Side-chain substitutions in a nanobody against inosine-5-monophosphate dehydrogenase

The starting design was a nanobody (VHH) of 122 residues, modelled with its framework face and CDR3 against the loops and strands of inosine-5-monophosphate dehydrogenase from Hyphomicrobiales. All structures and binding effects described here were computed, and none was measured experimentally.

Target sequence: MAGTCRRAVCSVCKGEDGMKVRDVMTRQVVTASPNDSVQAVARLMADAETGAIPIEVPGVGNLVGVITDRDIVLRVVAEGLASTTAVSEIMSVGIEGCLEEDDLREAVRKMEELNMRRLLVYDNERQLSGIITLGDITAEYRDIADTEPRPGTGVQT

Starting nanobody sequence: QVQLQESGGGLVQPGGSLRLSCAASGFTFSDYVMYWVRQAPEKGLEWVSTINEDGDETYYKDSVKGRFTVSRDNAKNTLYLQMNSLKPEDAAQYYCARRYWDPKRRSLEFYRGQGTQVTVSS

Modelled complex:
């Protein structure tokens, strides 16, 4: 009755699950093939309103890479390559990701450690299910923090 | 323990041929899609070829299509890359690879071997 637990993030007495990646992620993921041109992929980015396109080999369904709008700027435009360049020539073959059930703060930590703005999201069956961006996480995390009292209280009875 | 061991690299003149091999152990080889990837100096890792579990579907980056042939022998747990008409731009460290889910990193990664060096000198 009188013992209301109060903490900045409310994790002891009235603990509420922190936000999950699935709460923030974009679920529709458009993919492309390794031999698609940068121009075709840039068009996909514009049409799908996304800055990252996972690359799948046709027929096998496994990801072989990812390309971002920043990759196009730095690896194609800055290098003077033609827009007909195949994405396999400049894509990143390392594919960093996270799970739908991951705590949002874990996804932020991974992005910061890797200096990345986005992660691919996988479901419990290891299937690609979404994409999450640092900007989306940062906005949601700030909203959570702004709903709690300011820090500084030591003991609360 | 998953292991991949590449071999067959070497020095070749432009237009020459090499056959790379990759011995796999520590997993059920026939259950996995396999990849060839390569890395040249000052470049990132580059996808070259993919072959499905049964070996009857193969895929290549356009710049090697018609010159390279990937194959596998599931009875011998071995992946191959026949490289013909080699060009200076093909010079790289070549790796065979498979995908795996890394539960600690929460990411889809490549297991690679140590690689084998292909050098094309004019």
């Amino acid at each position: 009755m009188a013992g209301t637990c109060r903490r900045a993030v409310c994790s002891v007495c009235k603990g509420e699950d922190g936000m999950k990646v699935r709460d923030v992620m974009t679920r529709q993921v458009v993919t492309a093939s390794p031999n698609d041109s940068v121009q075709a992929v840039a068009r996909l980015m514009a049409d799908a309103e996304t800055g990252a396109i996972p690359i799948e080999v046709p027929g096998v369904g496994n990801l072989v890479g990812v390309i971002t709008d920043r990759d196009i700027v730095l690896r194609v435009v800055a290098e003077g390559l033609a827009s007909t360049t195949a994405v396999s020539e400049i894509m990143s073959v390392g594919i960093e990701g996270c799970l739908e059930e991951d705590d949002l703060r874990e996804a932020v930590r991974k992005m910061e450690e890797l200096n990345m703005r986005r992660l691919l999201v996988y479901d419990n069956e290891r299937q690609l299910s979404g994409i999450i961006t640092l900007g989306d996480i940062t906005a949601e995390y700030r909203d959570i923090a702004d709903t709690e009292p300011r820090p500084g209280t030591g003991v609360q009875t | 323990q998953v292991q991949l061991q590449e071999s067959g690299g070497g020095l070749v003149q432009p237009g020459g041929s090499l056959r790379l091999s990759c011995a796999a152990s520590g997993f059920t080889f026939s259950d996995y899609v396999m990849y060839w990837v390569r890395q040249a100096p000052e470049k990132g890792l580059e996808w070259v070829s993919t072959i499905n579990e049964d070996g009857d579907e193969t895929y290549y980056k356009d710049s090697v299509k018609g010159r390279f042939t990937v194959s596998r022998d599931n009875a011998k747990n071995t992946l191959y890359l026949q490289m013909n008409s080699l060009k200076p731009e093909d010079a790289a460290q070549y790796y065979c690879a498979r995908r795996y889910w890394d539960p600690k990193r929460r990411s889809l990664e490549f297991y690679r071997g140590q690689g084998t060096q292909v050098t094309v000198s004019s």

Residues are numbered sequentially along each chain, without an antibody numbering scheme. In the binder's framework, Trp47 lay against target Pro34, Val57, Val64, Ser88 and Met91, while binder Asp62 hydrogen-bonded to target Asn35 and binder Lys61 paired with target Glu89. In CDR3, Trp101 rested on target Leu99, Tyr122 and Arg126, and binder Arg105 and Arg106 formed salt bridges with target Glu96 and Asp102, respectively. Each round modified the running best, initially this design.

In round 1, Thr50Val + Tyr59Lys was predicted to be severely damaging. Binder Thr50 had grazed target Val57, Val60 and Val64, while binder Tyr59 had covered target Val57 and Pro58 and hydrogen-bonded to the proline's backbone. The variant could not be placed reliably. Lysine may have suited this nonpolar patch poorly, but neither substitution was tested alone.

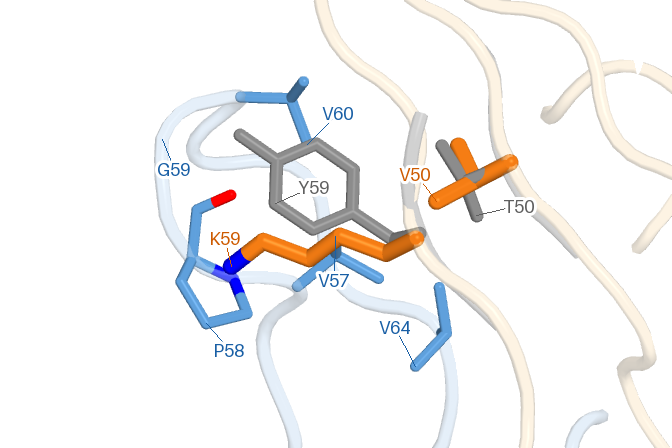
Thr50Val + Tyr59Lys laid onto the earlier pose near target Val57, Pro58 and Val60, with old side chains gray, new ones orange and target residues blue. Here and below, any dashes link polar atoms that lie close in one sampled model; the description keeps to bonds found in a majority of the models.

Round 2 introduced Trp101Glu + Arg106Ile, which was predicted to be tolerated, without gain. Binder Glu101 found no stable partner, and the salt bridge to target Asp102 disappeared. However, binder Ile106 took over the tryptophan's site on target Leu99, Tyr122 and Arg126, suggesting that CDR3 could rearrange to compensate.

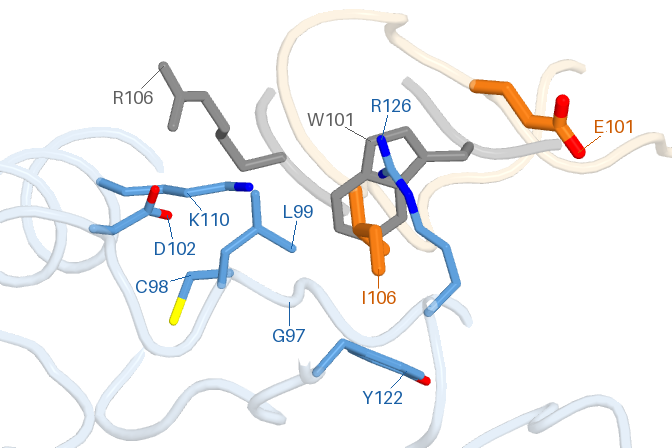
Trp101Glu + Arg106Ile with target Leu99, Asp102, Tyr122 and Arg126.

Tyr59Ile + Arg105Met, in round 3, left the design about as likely to bind, by the model. Binder Ile59 still touched target Val57 but gave up Pro58. Binder Met105 traded the salt bridge with target Glu96 for nonpolar contact with Leu114, keeping its backbone hydrogen bond to target Lys110. New packing may have offset the lost polar interactions.

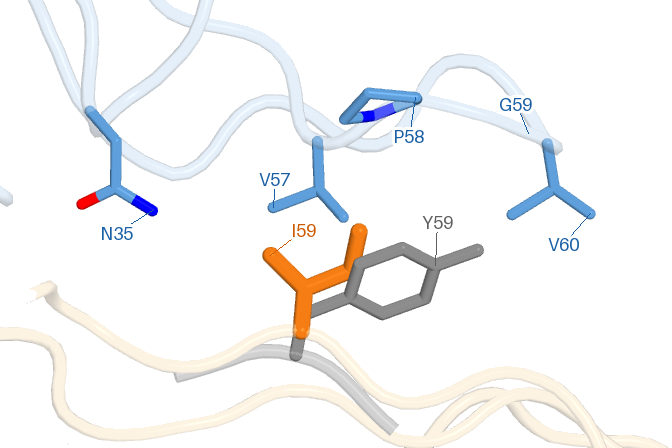
Tyr59Ile beside target Val57, Pro58 and Val60.

In round 4, Tyr35Phe + Arg106Leu was computed to be neutral. Without its hydroxyl, binder residue 35 could not hydrogen-bond to target Asn62, but the ring lay against that residue and Val64. Binder Leu106 lost the salt bridge to target Asp102, while its backbone bonded to target Gly97 and Lys110.

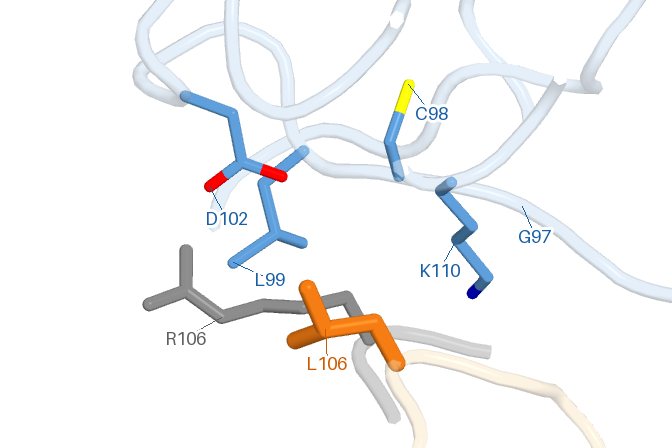
Arg106Leu with target Gly97, Asp102 and Lys110.

Round 5 tested Arg106Tyr alone, and the variant was expected to be a weaker binder. The tyrosine settled on target Leu99 in place of the charge pair with Asp102, and binder Trp47 lost contact with target Met91. Earlier variants had shed the same salt bridge without penalty, so the difference may have lain in poorer compensation or the disturbed framework contact.

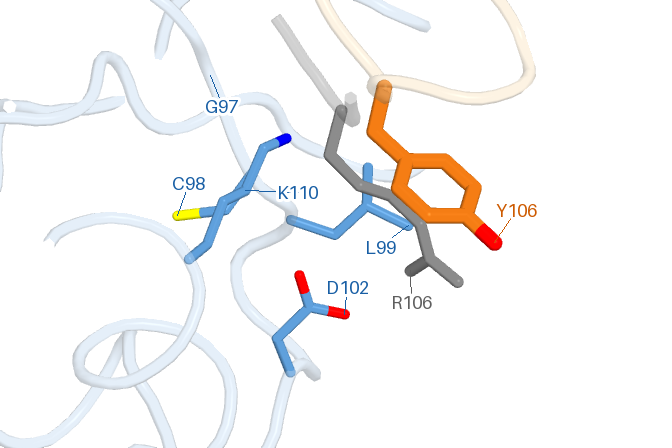
Arg106Tyr near target Leu99 and Asp102.

Tyr35Met + Phe110Tyr followed in round 6 and was predicted to make little difference. Binder Met35 only brushed target Asn62 and Val64, which the tyrosine had engaged. Binder Tyr110 stayed on target Val93 and added a hydrogen bond to the target Leu63 backbone, possibly balancing that loss.

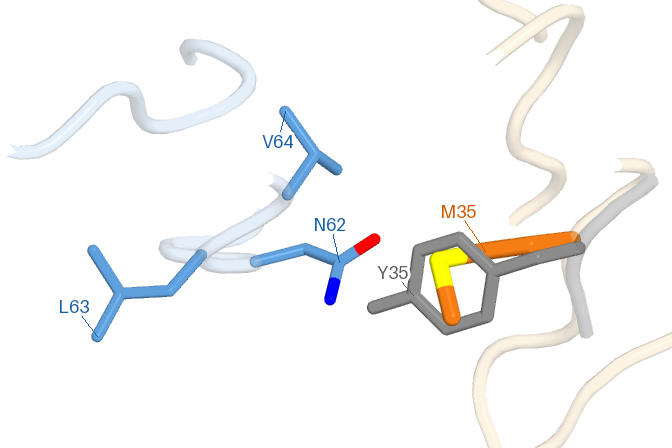
Tyr35Met beside target Asn62, Leu63 and Val64.

Round 7 isolated Trp101Glu, which was predicted to be tolerated. Contact with target Leu99, Tyr122 and Arg126 vanished, as did the salt bridge from binder Arg105 to target Glu96. Despite its bulk, the tryptophan apparently contributed little, so the takeover by binder Ile106 in round 2 may have been unnecessary. The starting design remained the running best.

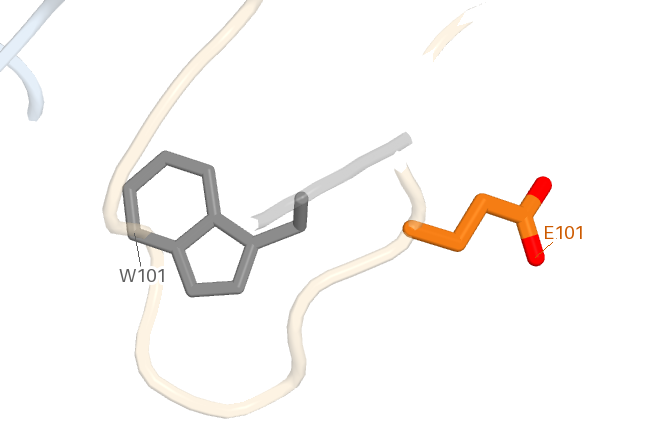
Trp101Glu with the old binder laid onto the new pose and no target residue near enough to draw.

In round 8, Arg99Gln was computed to be favorable. The arginine had hydrogen-bonded to the backbones of target Leu63 and Val93, whereas glutamine retained only the Leu63 bond. Binder Val33 and Tyr59 both gained contact with target Val60, so the shorter side chain perhaps let the nanobody settle closer to that loop. This variant became the running best.

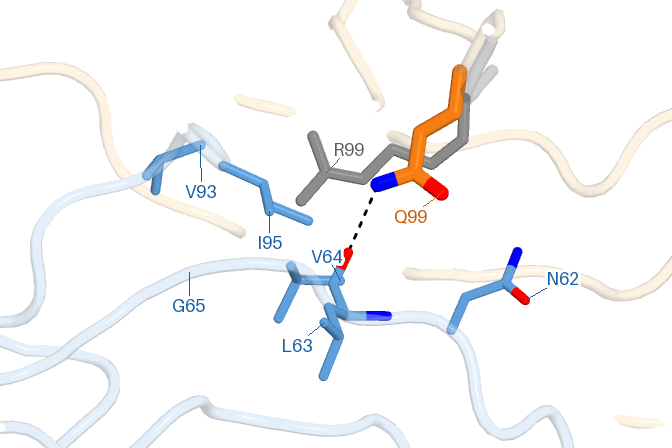
Arg99Gln with target Asn62, Leu63 and Val93.

Round 9 added Thr50Phe + Trp101Gln, and the design was far less likely to bind, by the model. Binder Thr50 had sat against target Val57, and binder Trp101 on target Leu99, Tyr122 and Arg126, but no dependable pose emerged for the variant. Since the tryptophan had earlier been dispensable, crowding by phenylalanine was the likelier cause, though it was not isolated.

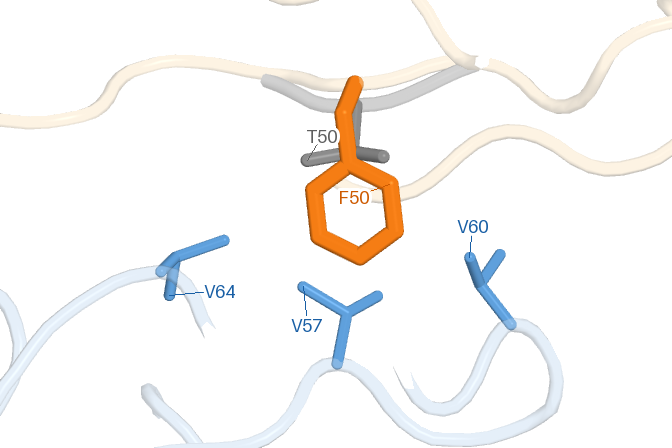
Thr50Phe laid onto the earlier pose beside target Val57, Val60 and Val64.

Glu57Thr + Arg106Tyr, in round 10, was predicted to be advantageous. Binder Glu57 had lacked a stable partner, whereas the compact threonine fitted against target Gly59 and Val60. Binder residue 106 left target Leu99 and Asp102 to lie along Lys110, bonding to it through its own backbone. Binder Val33, Thr50 and Tyr59 also gained contact with target Asn62, Val60 and Pro34, respectively. Round 5 pointed toward threonine as the helpful change, but had used a different background. Both substitutions were carried forward.

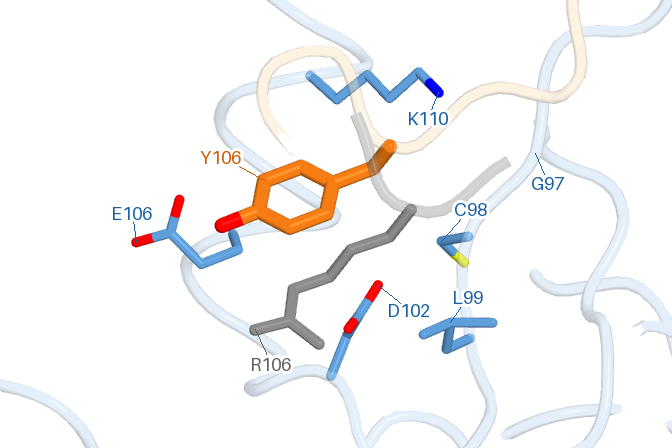
Arg106Tyr with target Leu99, Asp102 and Lys110.

In round 11, Gln99Pro + Glu109Gln was computed to be strongly unfavorable. In the running best, binder Gln99 hydrogen-bonded to target Asn62 and the Leu63 backbone, and proline preserved neither bond. Binder Gln109 replaced a like-charge approach to target Glu96 with a hydrogen bond, which looked benign. Proline, which lacks a donor and constrains the backbone, was therefore the more plausible culprit.

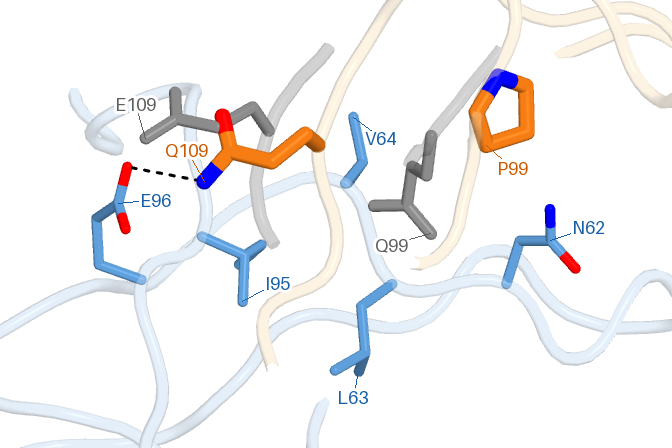
Gln99Pro + Glu109Gln with target Asn62, Leu63 and Glu96.

With Thr57Gln, round 12 gave a design expected to be a weaker binder. The longer, more flexible side chain lost hold of target Gly59 and Val60. The contacts that binder Val33, Thr50 and Tyr59 had acquired in round 10 also disappeared, suggesting that threonine helped seat the surrounding surface.

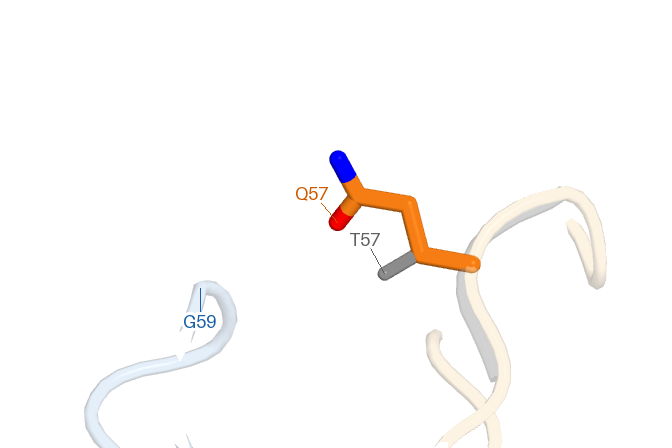
Thr57Gln near target Gly59, with the old binder laid onto the new pose.

Round 13 tried Arg105Thr + Ser107Thr, which was predicted to be tolerated but was not retained. Binder Thr105 lost the salt bridge to target Glu96 yet kept the backbone bond to Lys110, much as methionine had. Binder Thr107 touched target Glu96 as serine did, and binder Glu109 no longer sat near that acid, perhaps easing repulsion.

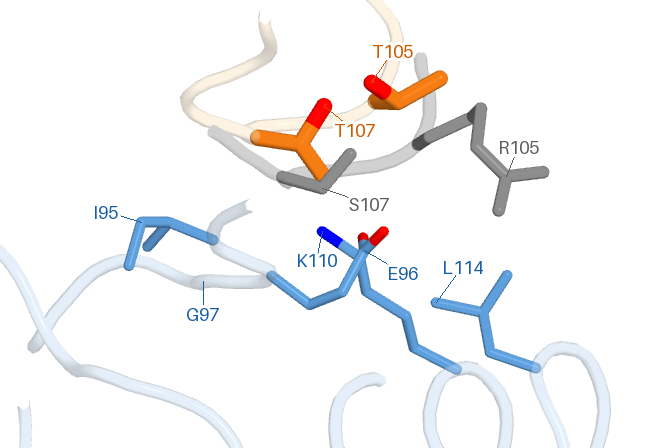
Arg105Thr + Ser107Thr with target Glu96, Lys110 and Leu114.

Thr57Ala, in round 14, made the design less likely to bind, by the model. Alanine did not maintain contact with target Gly59 and Val60, and binder Trp47 shifted from target Ser88 and Met91 toward Val57. Being small and uncharged thus seemed insufficient at this position.

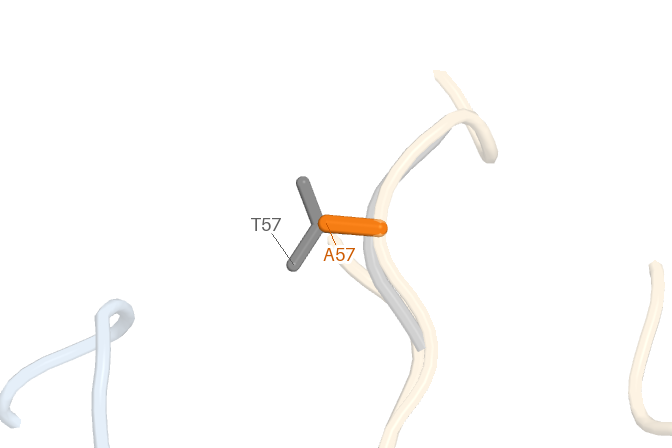
Thr57Ala with the old binder laid onto the new pose and no target residue within drawing range.

In round 15, Asn52Trp was predicted to be highly damaging. Binder Asn52 had only skimmed target Val60, yet its replacement left no trustworthy model of the complex. There was probably too little room for an indole ring beside the target loop, so a lightly engaged position was not necessarily a free one.

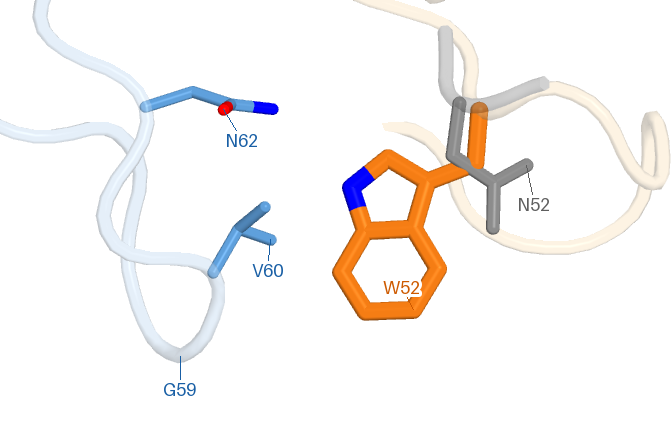
Asn52Trp near target Gly59, Val60 and Asn62.

Round 16 combined Thr57Arg + Ser107Met, computed to be unfavorable. Binder Arg57 scarcely reached target Gly59 and lost Val60, while binder residue 107 moved from target Glu96 to Lys110. Binder Tyr59 also lost its hydrogen bond to target Asn35. The effects could not be separated, but the result agreed with the other replacements of binder Thr57.

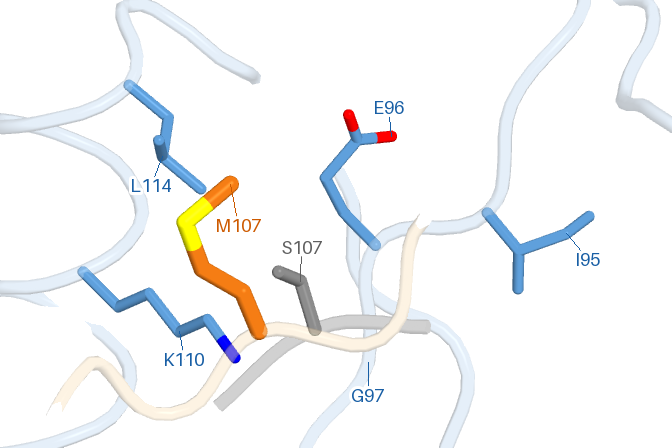
Ser107Met with target Glu96, Gly97 and Lys110.

In round 17, Gln99Glu left predicted binding essentially unchanged and was not adopted. Glutamate kept the hydrogen bond to target Asn62 but, lacking an amide donor, lost the one to the Leu63 backbone. Its parity with glutamine suggested that length and polarity mattered more here than neutrality.

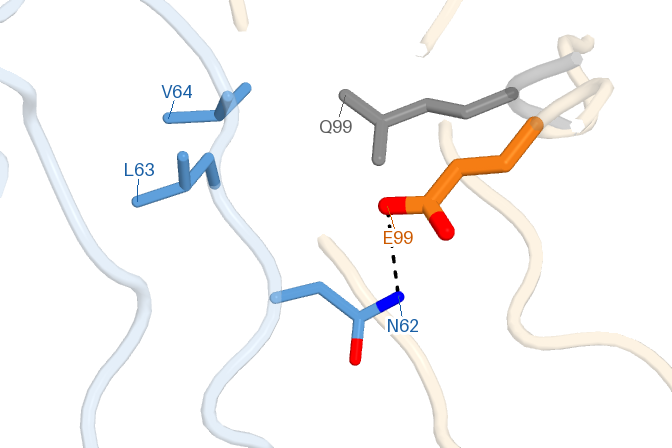
Gln99Glu beside target Asn62, Leu63 and Val64.

The best design overall came from round 10 and carried Glu57Thr + Arg99Gln + Arg106Tyr. It was expected to be a much stronger binder than the starting design, although confidence in its modelled interface was moderate.

Final nanobody sequence: QVQLQESGGGLVQPGGSLRLSCAASGFTFSDYVMYWVRQAPEKGLEWVSTINEDGDTTYYKDSVKGRFTVSRDNAKNTLYLQMNSLKPEDAAQYYCARQYWDPKRYSLEFYRGQGTQVTVSS

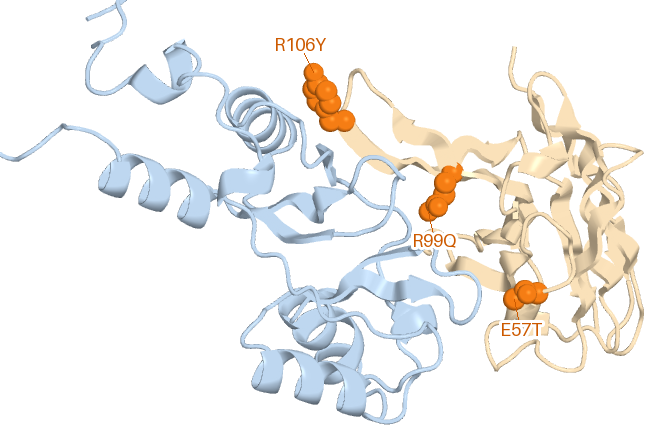
The final complex, with the target pale blue, the binder pale orange and side chains that differ from the start as orange spheres.

Taken together, the predictions favored a close fit to the target stretch from Val57 to Val64. At binder position 57 they preferred threonine, plausibly because its short, branched side chain matched target Gly59 and Val60. At binder position 99 they preferred a medium-length polar residue, glutamine or glutamate, able to hydrogen-bond to target Asn62. Binder Tyr35, Trp47, Tyr59 and Phe110 supplied aromatic packing, and binder Lys61 and Asp62 supplied polar contacts, though the framework residues were never varied.

The CDR3 positions tested from 101 to 107 were more permissive, and neither Trp101 nor the salt bridges there appeared essential. The predictions argued against tryptophan at binder position 52 and against shrinking or lengthening Thr57. On the less direct evidence of paired substitutions, they also favored keeping binder Thr50 and avoiding lysine at position 59 and proline at position 99.